The target is a UpxY family transcription antiterminator from Bacteroidales.

Target sequence: MEKENENMHWYVMRTLGRFCETGVKQKLDSCGIRYYQAMKTVVRTLKGKKVISNEPVIPNLLFVYGSKESILPHTAVGKNFQFVYNRCSGKQADCLIVPTKAMDDFIRVADSKEKTRIFMPEEVQLTQGQRIRMIGGALDGVEGYFVKMRGNRRKTLVVVLDGLFGISAGVEPDMVEILN

Starting antibody Fv, numbered sequentially along each chain: VH: QVQLQQSDAELVKPGASVKISCKASGYTDTNYQMHWVKQKPEQGLEWIGYIDFYDLKTKYNEKFKGKATLTADKSSSTAYMQLNSLTSEDSAVYFCKMLPFDYWGQGTTLTVSS VL: DIVMTQSQKFMSTSLGNRVSVTCKASQNVGDLVAWFQQKPGQSPKTLIYSADIRASGVPDRFTGSGSGTDFTLTINNVQSEDLAEYFCQQQYKSLSTFGGGTKLEIK

In silico complex, binder last:
Amino acid sequence: MEKENENMHWYVMRTLGRFCETGVKQKLDSCGIRYYQAMKTVVRTLKGKKVISNEPVIPNLLFVYGSKESILPHTAVGKNFQFVYNRCSGKQADCLIVPTKAMDDFIRVADSKEKTRIFMPEEVQLTQGQRIRMIGGALDGVEGYFVKMRGNRRKTLVVVLDGLFGISAGVEPDMVEILN
Amino acid sequence: QVQLQQSDAELVKPGASVKISCKASGYTDTNYQMHWVKQKPEQGLEWIGYIDFYDLKTKYNEKFKGKATLTADKSSSTAYMQLNSLTSEDSAVYFCKMLPFDYWGQGTTLTVSS
Amino acid sequence: DIVMTQSQKFMSTSLGNRVSVTCKASQNVGDLVAWFQQKPGQSPKTLIYSADIRASGVPDRFTGSGSGTDFTLTINNVQSEDLAEYFCQQQYKSLSTFGGGTKLEIK
Repeated sequence: MEKENENMHWYVMRTLGRFCETGVKQKLDSCGIRYYQAMKTVVRTLKGKKVISNEPVIPNLLFVYGSKESILPHTAVGKNFQFVYNRCSGKQADCLIVPTKAMDDFIRVADSKEKTRIFMPEEVQLTQGQRIRMIGGALDGVEGYFVKMRGNRRKTLVVVLDGLFGISAGVEPDMVEILN
Repeated sequence: QVQLQQSDAELVKPGASVKISCKASGYTDTNYQMHWVKQKPEQGLEWIGYIDFYDLKTKYNEKFKGKATLTADKSSSTAYMQLNSLTSEDSAVYFCKMLPFDYWGQGTTLTVSS
Repeated sequence: DIVMTQSQKFMSTSLGNRVSVTCKASQNVGDLVAWFQQKPGQSPKTLIYSADIRASGVPDRFTGSGSGTDFTLTINNVQSEDLAEYFCQQQYKSLSTFGGGTKLEIK
């Protein structure tokens, strides 16, 4: 059995309070711990003018890559940082993780040159979409669903972080591999 | 477990360049940074910079820009530090250090003498 | 640059005693300070990071404390193998800096 990265995961983490995100990020940076925060563009009208801002999809939510042993000390009382847990089912709850492939693909789409949109789970019915892997191009190897989004007439590639949110890409694939 | 093995001690002349290596073993993920630290006798430690194995981006102490160049080979899990235009002030022991795991290499002694 | 000052270059103690090594930053660095141990002829070893988090495998007789500008490494029940030099490092700025070191002698 291969034991590569057996204890390394993308953990879902939260900061306690809106003023704590910067301090937590600085501490993770100082320790060399990789993290990601999903951001979205928000357009507001203020006194008849558009104001464009870049805001967290879910405030105080971070994805943190590492072993539980390396991350856990940063969650001690008073550190304003904690794991998010799966819903308790009558026993000790497990830390919520995101599969590494899903997280990496999400980041690749988010960092691509494609026109992208963040969406919440209620905006898409994944059971009506085909699970695919992109073949060729800048998103080669990205896995997701080819599905119709609410309010859209055409199917798009979507990458989903289960139970949280997803990202759609404004690209129609020429070639895909069907998965399942 | 994780081990950091640095290249052997170097004796070089002023004006030359040297390339010191640091090979990581026992870990195959690229989600780490390799930091470099200089130690002169009786003068303590100086941070030089790091290279991130994930994206190969570097960050340098301003004092060492132009003096040090950090590179990495992901396939061999080896980080390199090249020191240019060597003078006697560059004579020191140089350590690599892996983050976030806080492992240190054994050190490479550089002696610059005519 | 943030200057990290270890005012005592040398300290002497006896086996079983408690000793405290101090480090002062020239500006507020939050809790982003690490402590290292370097035994003669060896590479440094990380003892403490983020002011009070013990690194893996470090005995619980080593503790760190402080925030802002004043930081302390405390060694309880000093053992003979604790003969070493101890350094602090601020990790608050990307231009990280070290203290000058404190050599612990055990009699």

Every structure and outcome here reflects a computed view of the interface, and none was measured in a laboratory.

Problem: If we introduce light-chain L32E into the starting design, should we expect the binder to improve?

Solution: No, expect a large decline. Light-chain L32, in CDR-L1, lies against the target's helical residues Q26, K27 and S30. With glutamate there, the antibody has no reliable placement. Despite the nearby lysine, this spot seems to suit a nonpolar side chain better than a partly buried charge. The starting design remains the template, meaning the best design so far, on which each variant is built.

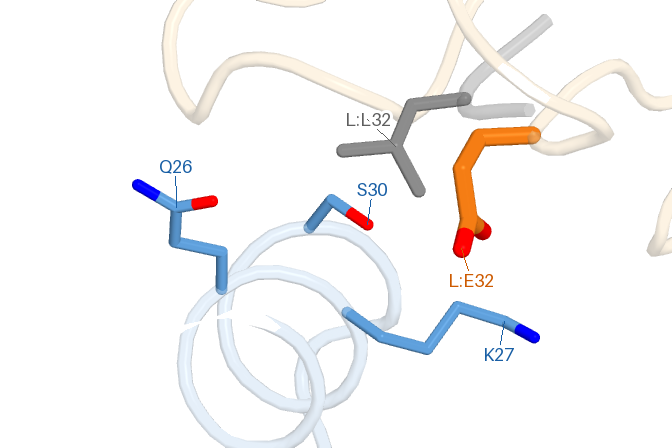
Light-chain L32E, with the old side chain in gray, the new one in orange, and target Q26, K27 and S30 in blue. These views use one predicted model apiece and draw its polar contacts as dashes; the text counts only contacts that most of the models share.

Problem: Does heavy-chain Y54E impair binding to the target?

Solution: Yes, binding is predicted to suffer. The CDR-H2 tyrosine rests against target R34. Glutamate could in principle pair with that arginine, but the antibody adopts a different pose, in which it forms a salt bridge with target K27. The ring may help hold the original orientation. The template keeps its tyrosine.

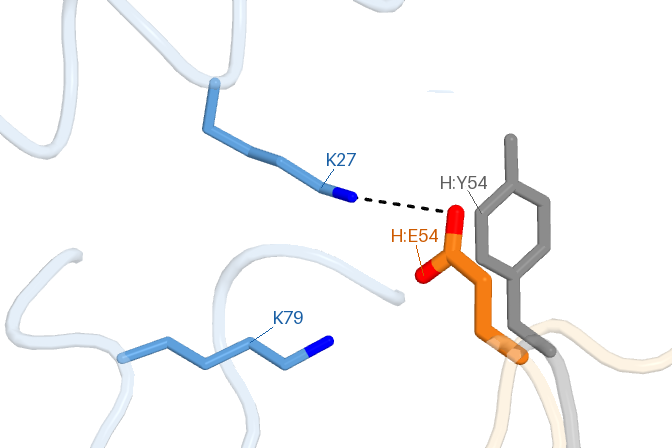
Heavy-chain Y54E near target K27 and K79, with the old binder overlaid on the new pose.

Problem: How does heavy-chain P100I with light-chain D31N/D52N/Y92R compare with the template?

Solution: It probably falls far short. In the template, heavy-chain P100 in CDR-H3 fits against target G32 and I33. Light-chain D31 and D52 form salt bridges with target K27 and K79, respectively, while light-chain Y92 lies against target Q26 and makes a backbone hydrogen bond with it. The variant cannot be placed with confidence. Neutral asparagines cannot keep the salt bridges, but none of the four edits can be blamed alone, and all are dropped.

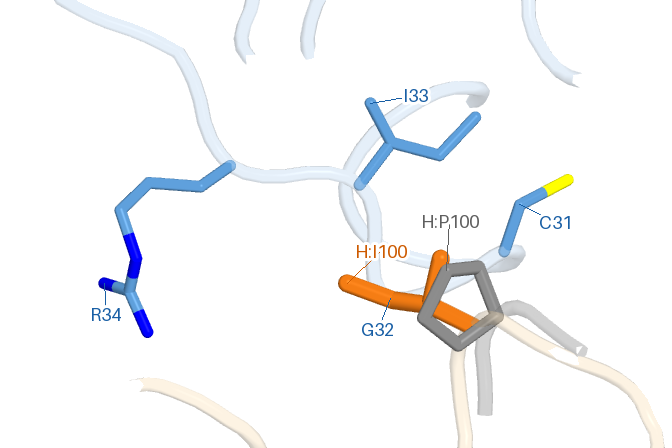
Heavy-chain P100I near target C31, G32, I33 and R34, with the variant overlaid on the template's pose.

Problem: What is the verdict on light-chain I53Y?

Solution: It is predicted to be strongly detrimental. This CDR-L2 isoleucine sits against P73 and H74 in a target helix, and with tyrosine no convincing complex emerges. The long aromatic side chain may fit poorly where a compact aliphatic one sits well. The template is unchanged.

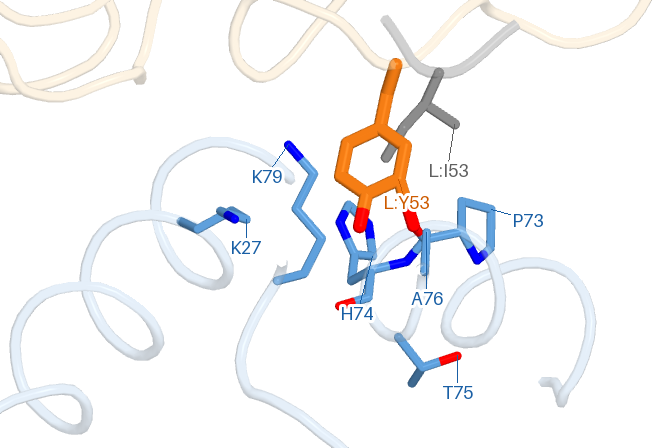
Light-chain I53Y among target K27, P73, H74 and K79.

Problem: If we introduce heavy-chain D29N/P100S, should we expect an improvement?

Solution: No, expect a steep decline. In CDR-H1, asparagine keeps the aspartate's hydrogen bond and close contact with target Y65. Serine trades the proline's fit against target G32 and I33 for a hydrogen bond to the G32 backbone. Losing proline's rigidity and nonpolar surface is a plausible cause, although the lost charge at heavy-chain position 29 may also matter. Neither edit is kept.

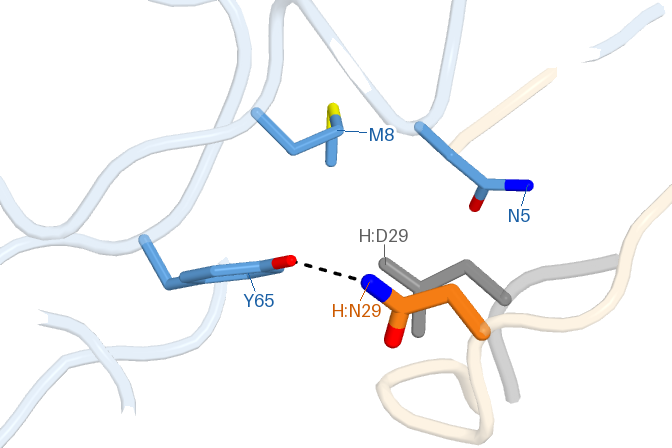
Heavy-chain D29N with target N5, M8 and Y65.

Problem: Does heavy-chain Y27Q/L99V impair binding?

Solution: Yes, predicted binding is severely impaired. Heavy-chain Y27 in CDR-H1 only brushes target N5 and M8, while heavy-chain L99 in CDR-H3 meets target C31. The variant's position on the target is uncertain. Shorter, beta-branched valine could reshape CDR-H3, or losing the ring could unsettle CDR-H1, and the pair does not separate these possibilities. The template stands.

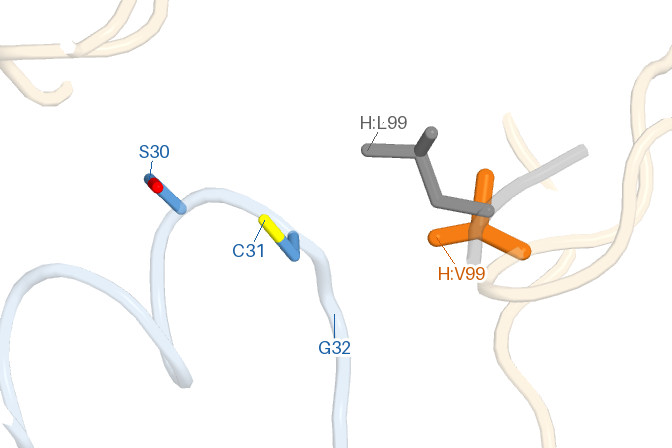
Heavy-chain L99V beside target S30, C31 and G32.

Problem: How does heavy-chain P100W with light-chain D52E fare against the template?

Solution: It probably underperforms by a wide margin. The edits replace the proline at target G32 and I33 and lengthen the CDR-L2 acid that pairs with target K79, leaving no dependable pose. Since glutamate preserves the charge, bulky tryptophan is the likelier cause, though it is not tested alone. Both edits are discarded.

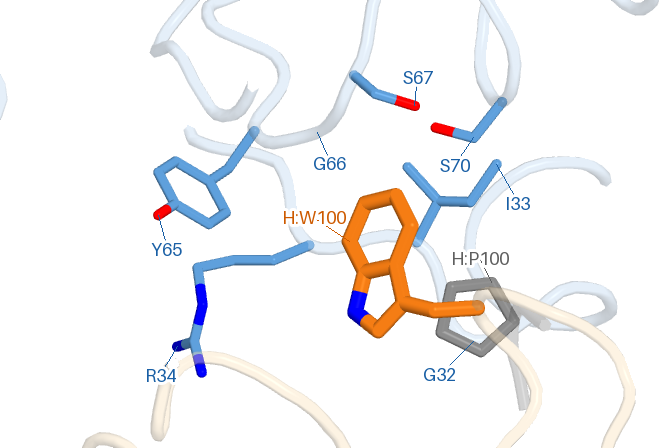
Heavy-chain P100W with target G32, I33, R34, Y65 and neighboring residues.

Problem: What is the verdict on heavy-chain N31S?

Solution: It is predicted to be roughly neutral. The CDR-H1 asparagine hydrogen-bonds to target R34 and lies against both R34 and Y65. Serine keeps the hydrogen bond and the Y65 contact but loses the close fit to R34. A smaller polar residue apparently suffices, but without a clear gain the template retains asparagine.

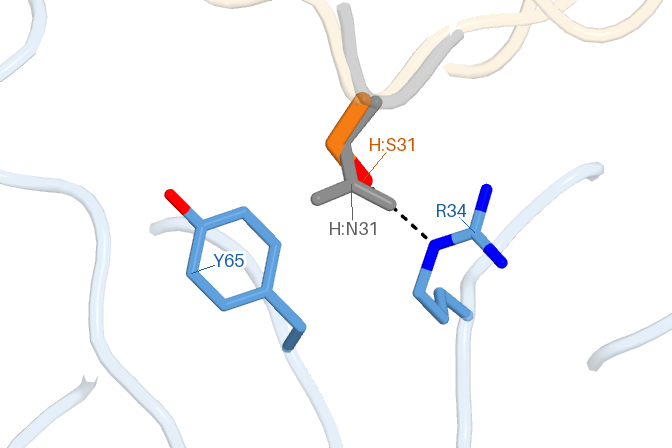
Heavy-chain N31S with target R34 and Y65.

Problem: If we introduce light-chain Q91T, should we expect the binder to improve?

Solution: Yes, improvement is expected. Glutamine at this CDR-L3 position only grazes target S30, whereas threonine settles against it. A short side chain bearing a hydroxyl seems to fit this small helical residue better than a long, flexible amide does. This variant becomes the template.

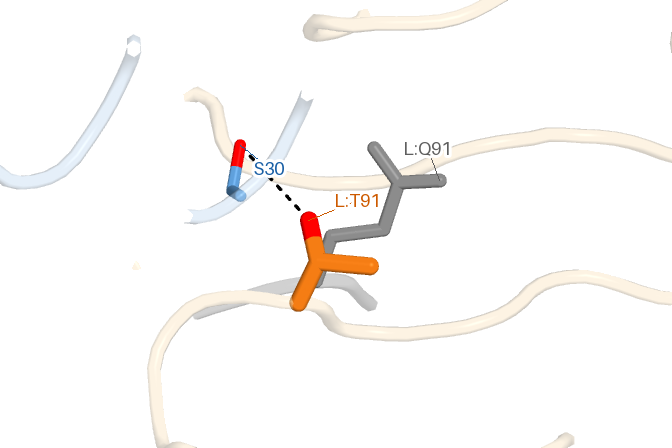
Light-chain Q91T beside target S30.

Problem: Does light-chain I53K impair binding?

Solution: Yes, modelled binding is greatly impaired. The template's isoleucine rests on target P73, and the lysine variant finds no trustworthy placement. A positive charge near target K79 may be unwelcome. Since tyrosine also fares badly, the broader inference is that this position prefers a compact nonpolar side chain. Isoleucine stays.

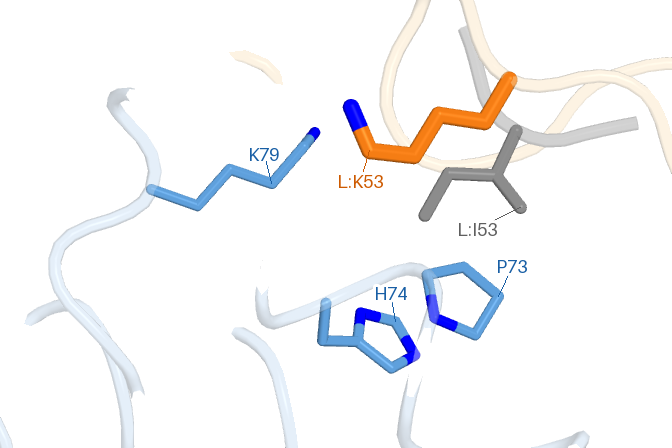
Light-chain I53K near target P73, H74 and K79, with the variant overlaid on the template's pose.

Problem: How does heavy-chain D52N with light-chain T91S compare with the template?

Solution: It probably outperforms the template. Heavy-chain D52 in CDR-H2 forms a salt bridge with target R34 in the starting design but hardly reaches it in the current template, and asparagine makes no lasting target contact. Light-chain S91 sits against target S30, as threonine does. These contacts do not explain the gain, and neither edit can take sole credit. Both enter the template.

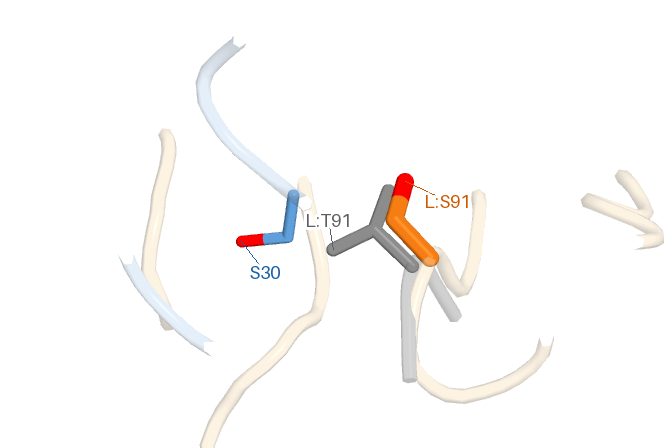
Light-chain T91S beside target S30.

Problem: What is the verdict on heavy-chain T28P/P100T with light-chain S50P/Y92V?

Solution: The combination is predicted to be highly detrimental. In the template, heavy-chain T28 hydrogen-bonds to target N5, and light-chain S50 skims target K27, C31 and H74. The other edits replace the proline at target G32 and I33 and the tyrosine at target Q26. No reliable arrangement results. Adding two prolines and removing another may distort the loops, though the individual effects are unknown. Nothing is carried forward.

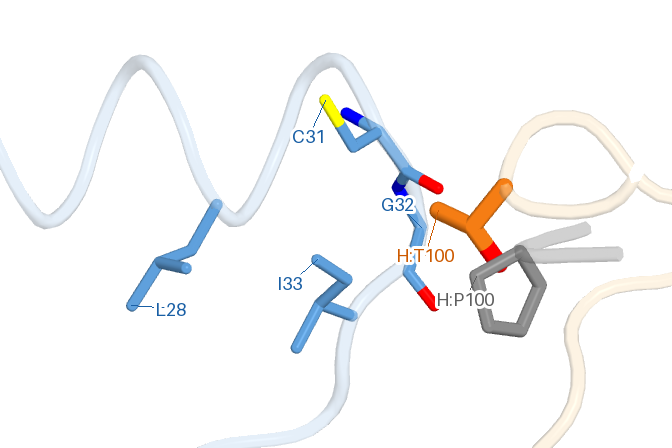
Heavy-chain P100T near target L28, C31, G32 and I33, with the variant overlaid on the template's pose.

Problem: If we introduce heavy-chain T28V/D29E/Y54S with light-chain S91H, should we expect an improvement?

Solution: No, expect a large decline. The original residues contact target N5, Y65, R34 and S30, respectively, and the variant's pose is unresolved. Valine lacks threonine's hydroxyl, glutamate lengthens the acid, serine removes the ring at R34, and histidine may crowd S30. Any of these could contribute. The template stays as it is.

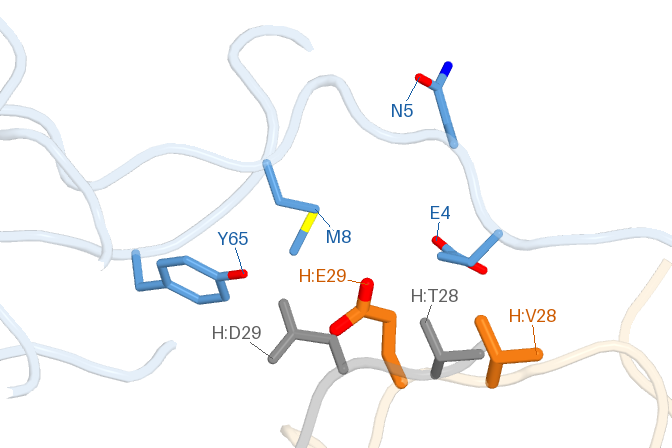
Heavy-chain T28V/D29E with target E4, N5, M8 and Y65.

Problem: Does heavy-chain Y27T/D102H with light-chain D31E/S91T impair binding?

Solution: No, it is predicted to improve binding. Light-chain D31 in CDR-L1 pairs only with target K27, while the longer glutamate forms salt bridges with both K27 and K79. Light-chain T91 stays against target S30 and adds hydrogen bonding to it, including through the backbone.

Heavy-chain T27 gives up the tyrosine's glancing contacts with target E4, N5, M8 and Y65, and heavy-chain position 102 in CDR-H3 has no persistent target contact before or after. Elsewhere, heavy-chain T28 loses its hydrogen bond to target N5, and heavy-chain L99 loosens from target C31 and G32. The light-chain gains plausibly outweigh these losses, but no edit is isolated. All four join the template.

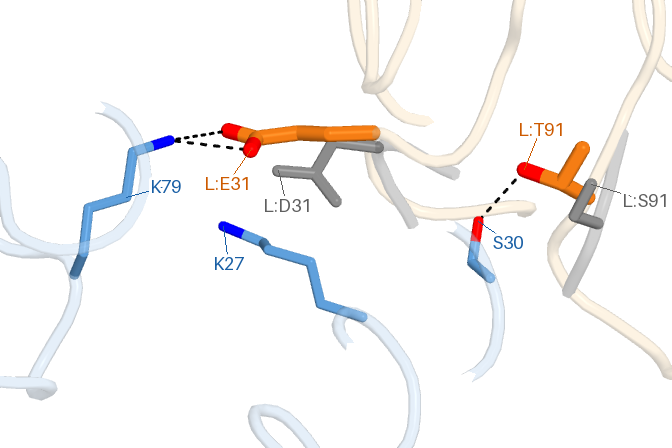
Light-chain D31E/S91T with target K27, S30 and K79.

Problem: How does heavy-chain L99F fare against the template?

Solution: It probably does far worse. The leucine now only brushes target S30, C31 and G32, yet phenylalanine leaves the antibody without a credible placement. Light contact need not mean spare room: the ring may crowd the interface or disturb CDR-H3. Leucine is retained.

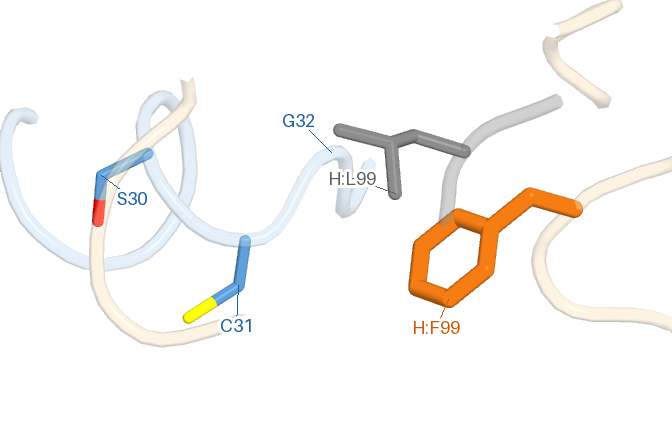
Heavy-chain L99F beside target S30, C31 and G32.

Problem: What is the verdict on heavy-chain Y54N/L99S with light-chain T91R/Y92P?

Solution: It is expected to be severely detrimental. The heavy-chain edits remove the ring at target R34 and the leucine near target C31. The light-chain edits put a long, charged arginine where threonine bonds to target S30, and a proline where tyrosine makes a backbone hydrogen bond with target Q26. The complex cannot be modelled with confidence. Proline restricts the backbone and lacks an amide hydrogen, so it may disrupt CDR-L3, but all four edits are suspects. None is kept.

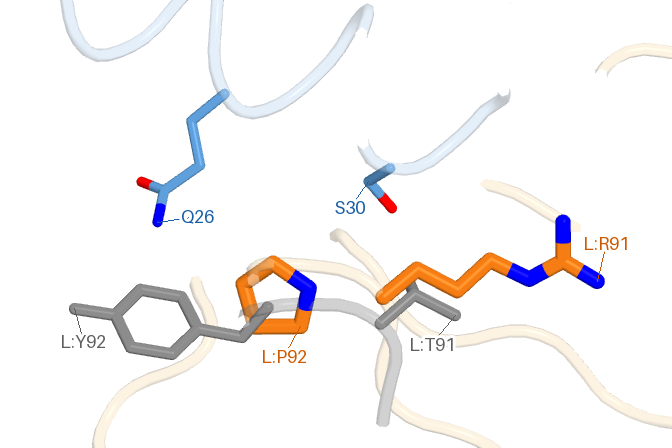
Light-chain T91R/Y92P near target Q26 and S30, with the variant overlaid on the template's pose.

The best design overall carries heavy-chain Y27T/D52N/D102H and light-chain D31E/Q91T. It is predicted to be far better than the starting design, and its interface is modelled with confidence.

Final sequence: VH: QVQLQQSDAELVKPGASVKISCKASGTTDTNYQMHWVKQKPEQGLEWIGYINFYDLKTKYNEKFKGKATLTADKSSSTAYMQLNSLTSEDSAVYFCKMLPFHYWGQGTTLTVSS VL: DIVMTQSQKFMSTSLGNRVSVTCKASQNVGELVAWFQQKPGQSPKTLIYSADIRASGVPDRFTGSGSGTDFTLTINNVQSEDLAEYFCQQTYKSLSTFGGGTKLEIK

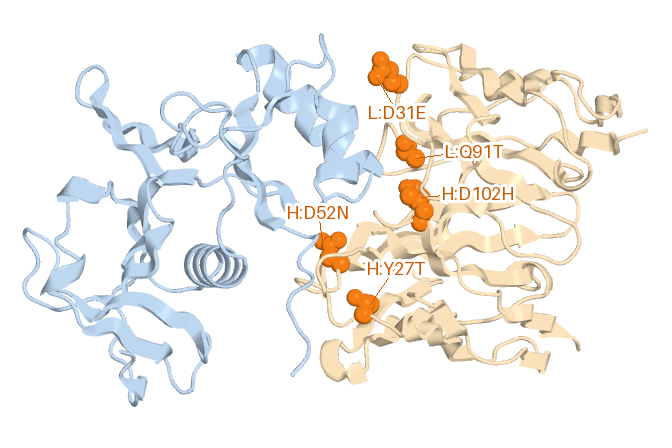
The final complex, with the target in pale blue, the binder in pale orange, and side chains that differ from the start as orange spheres.

Along the target helix bearing Q26, K27, S30 and C31, the predictions favor a close fit by the light chain: nonpolar L32, aromatic Y49 and Y92, and a small hydroxyl-bearing residue at position 91. They also favor compact, nonpolar light-chain I53 against target P73. An acid at light-chain position 31 appears to suit target K27 and K79, with glutamate reaching both, although that edit is only tested alongside others.

On the heavy chain, the favored design keeps P100 against target G32 and I33, aromatic Y54 against target R34, and F101 against target M8. Heavy-chain D29 and N31 supply hydrogen bonds to target Y65 and R34, respectively, with serine tolerated in place of the asparagine.

The predictions argue against glutamate at light-chain position 32 or heavy-chain position 54, tyrosine or lysine at light-chain position 53, and phenylalanine at heavy-chain position 99. On evidence from combined edits only, they also disfavor replacing heavy-chain P100 or light-chain Y92, placing a large residue at light-chain position 91, and adding prolines to the contact loops.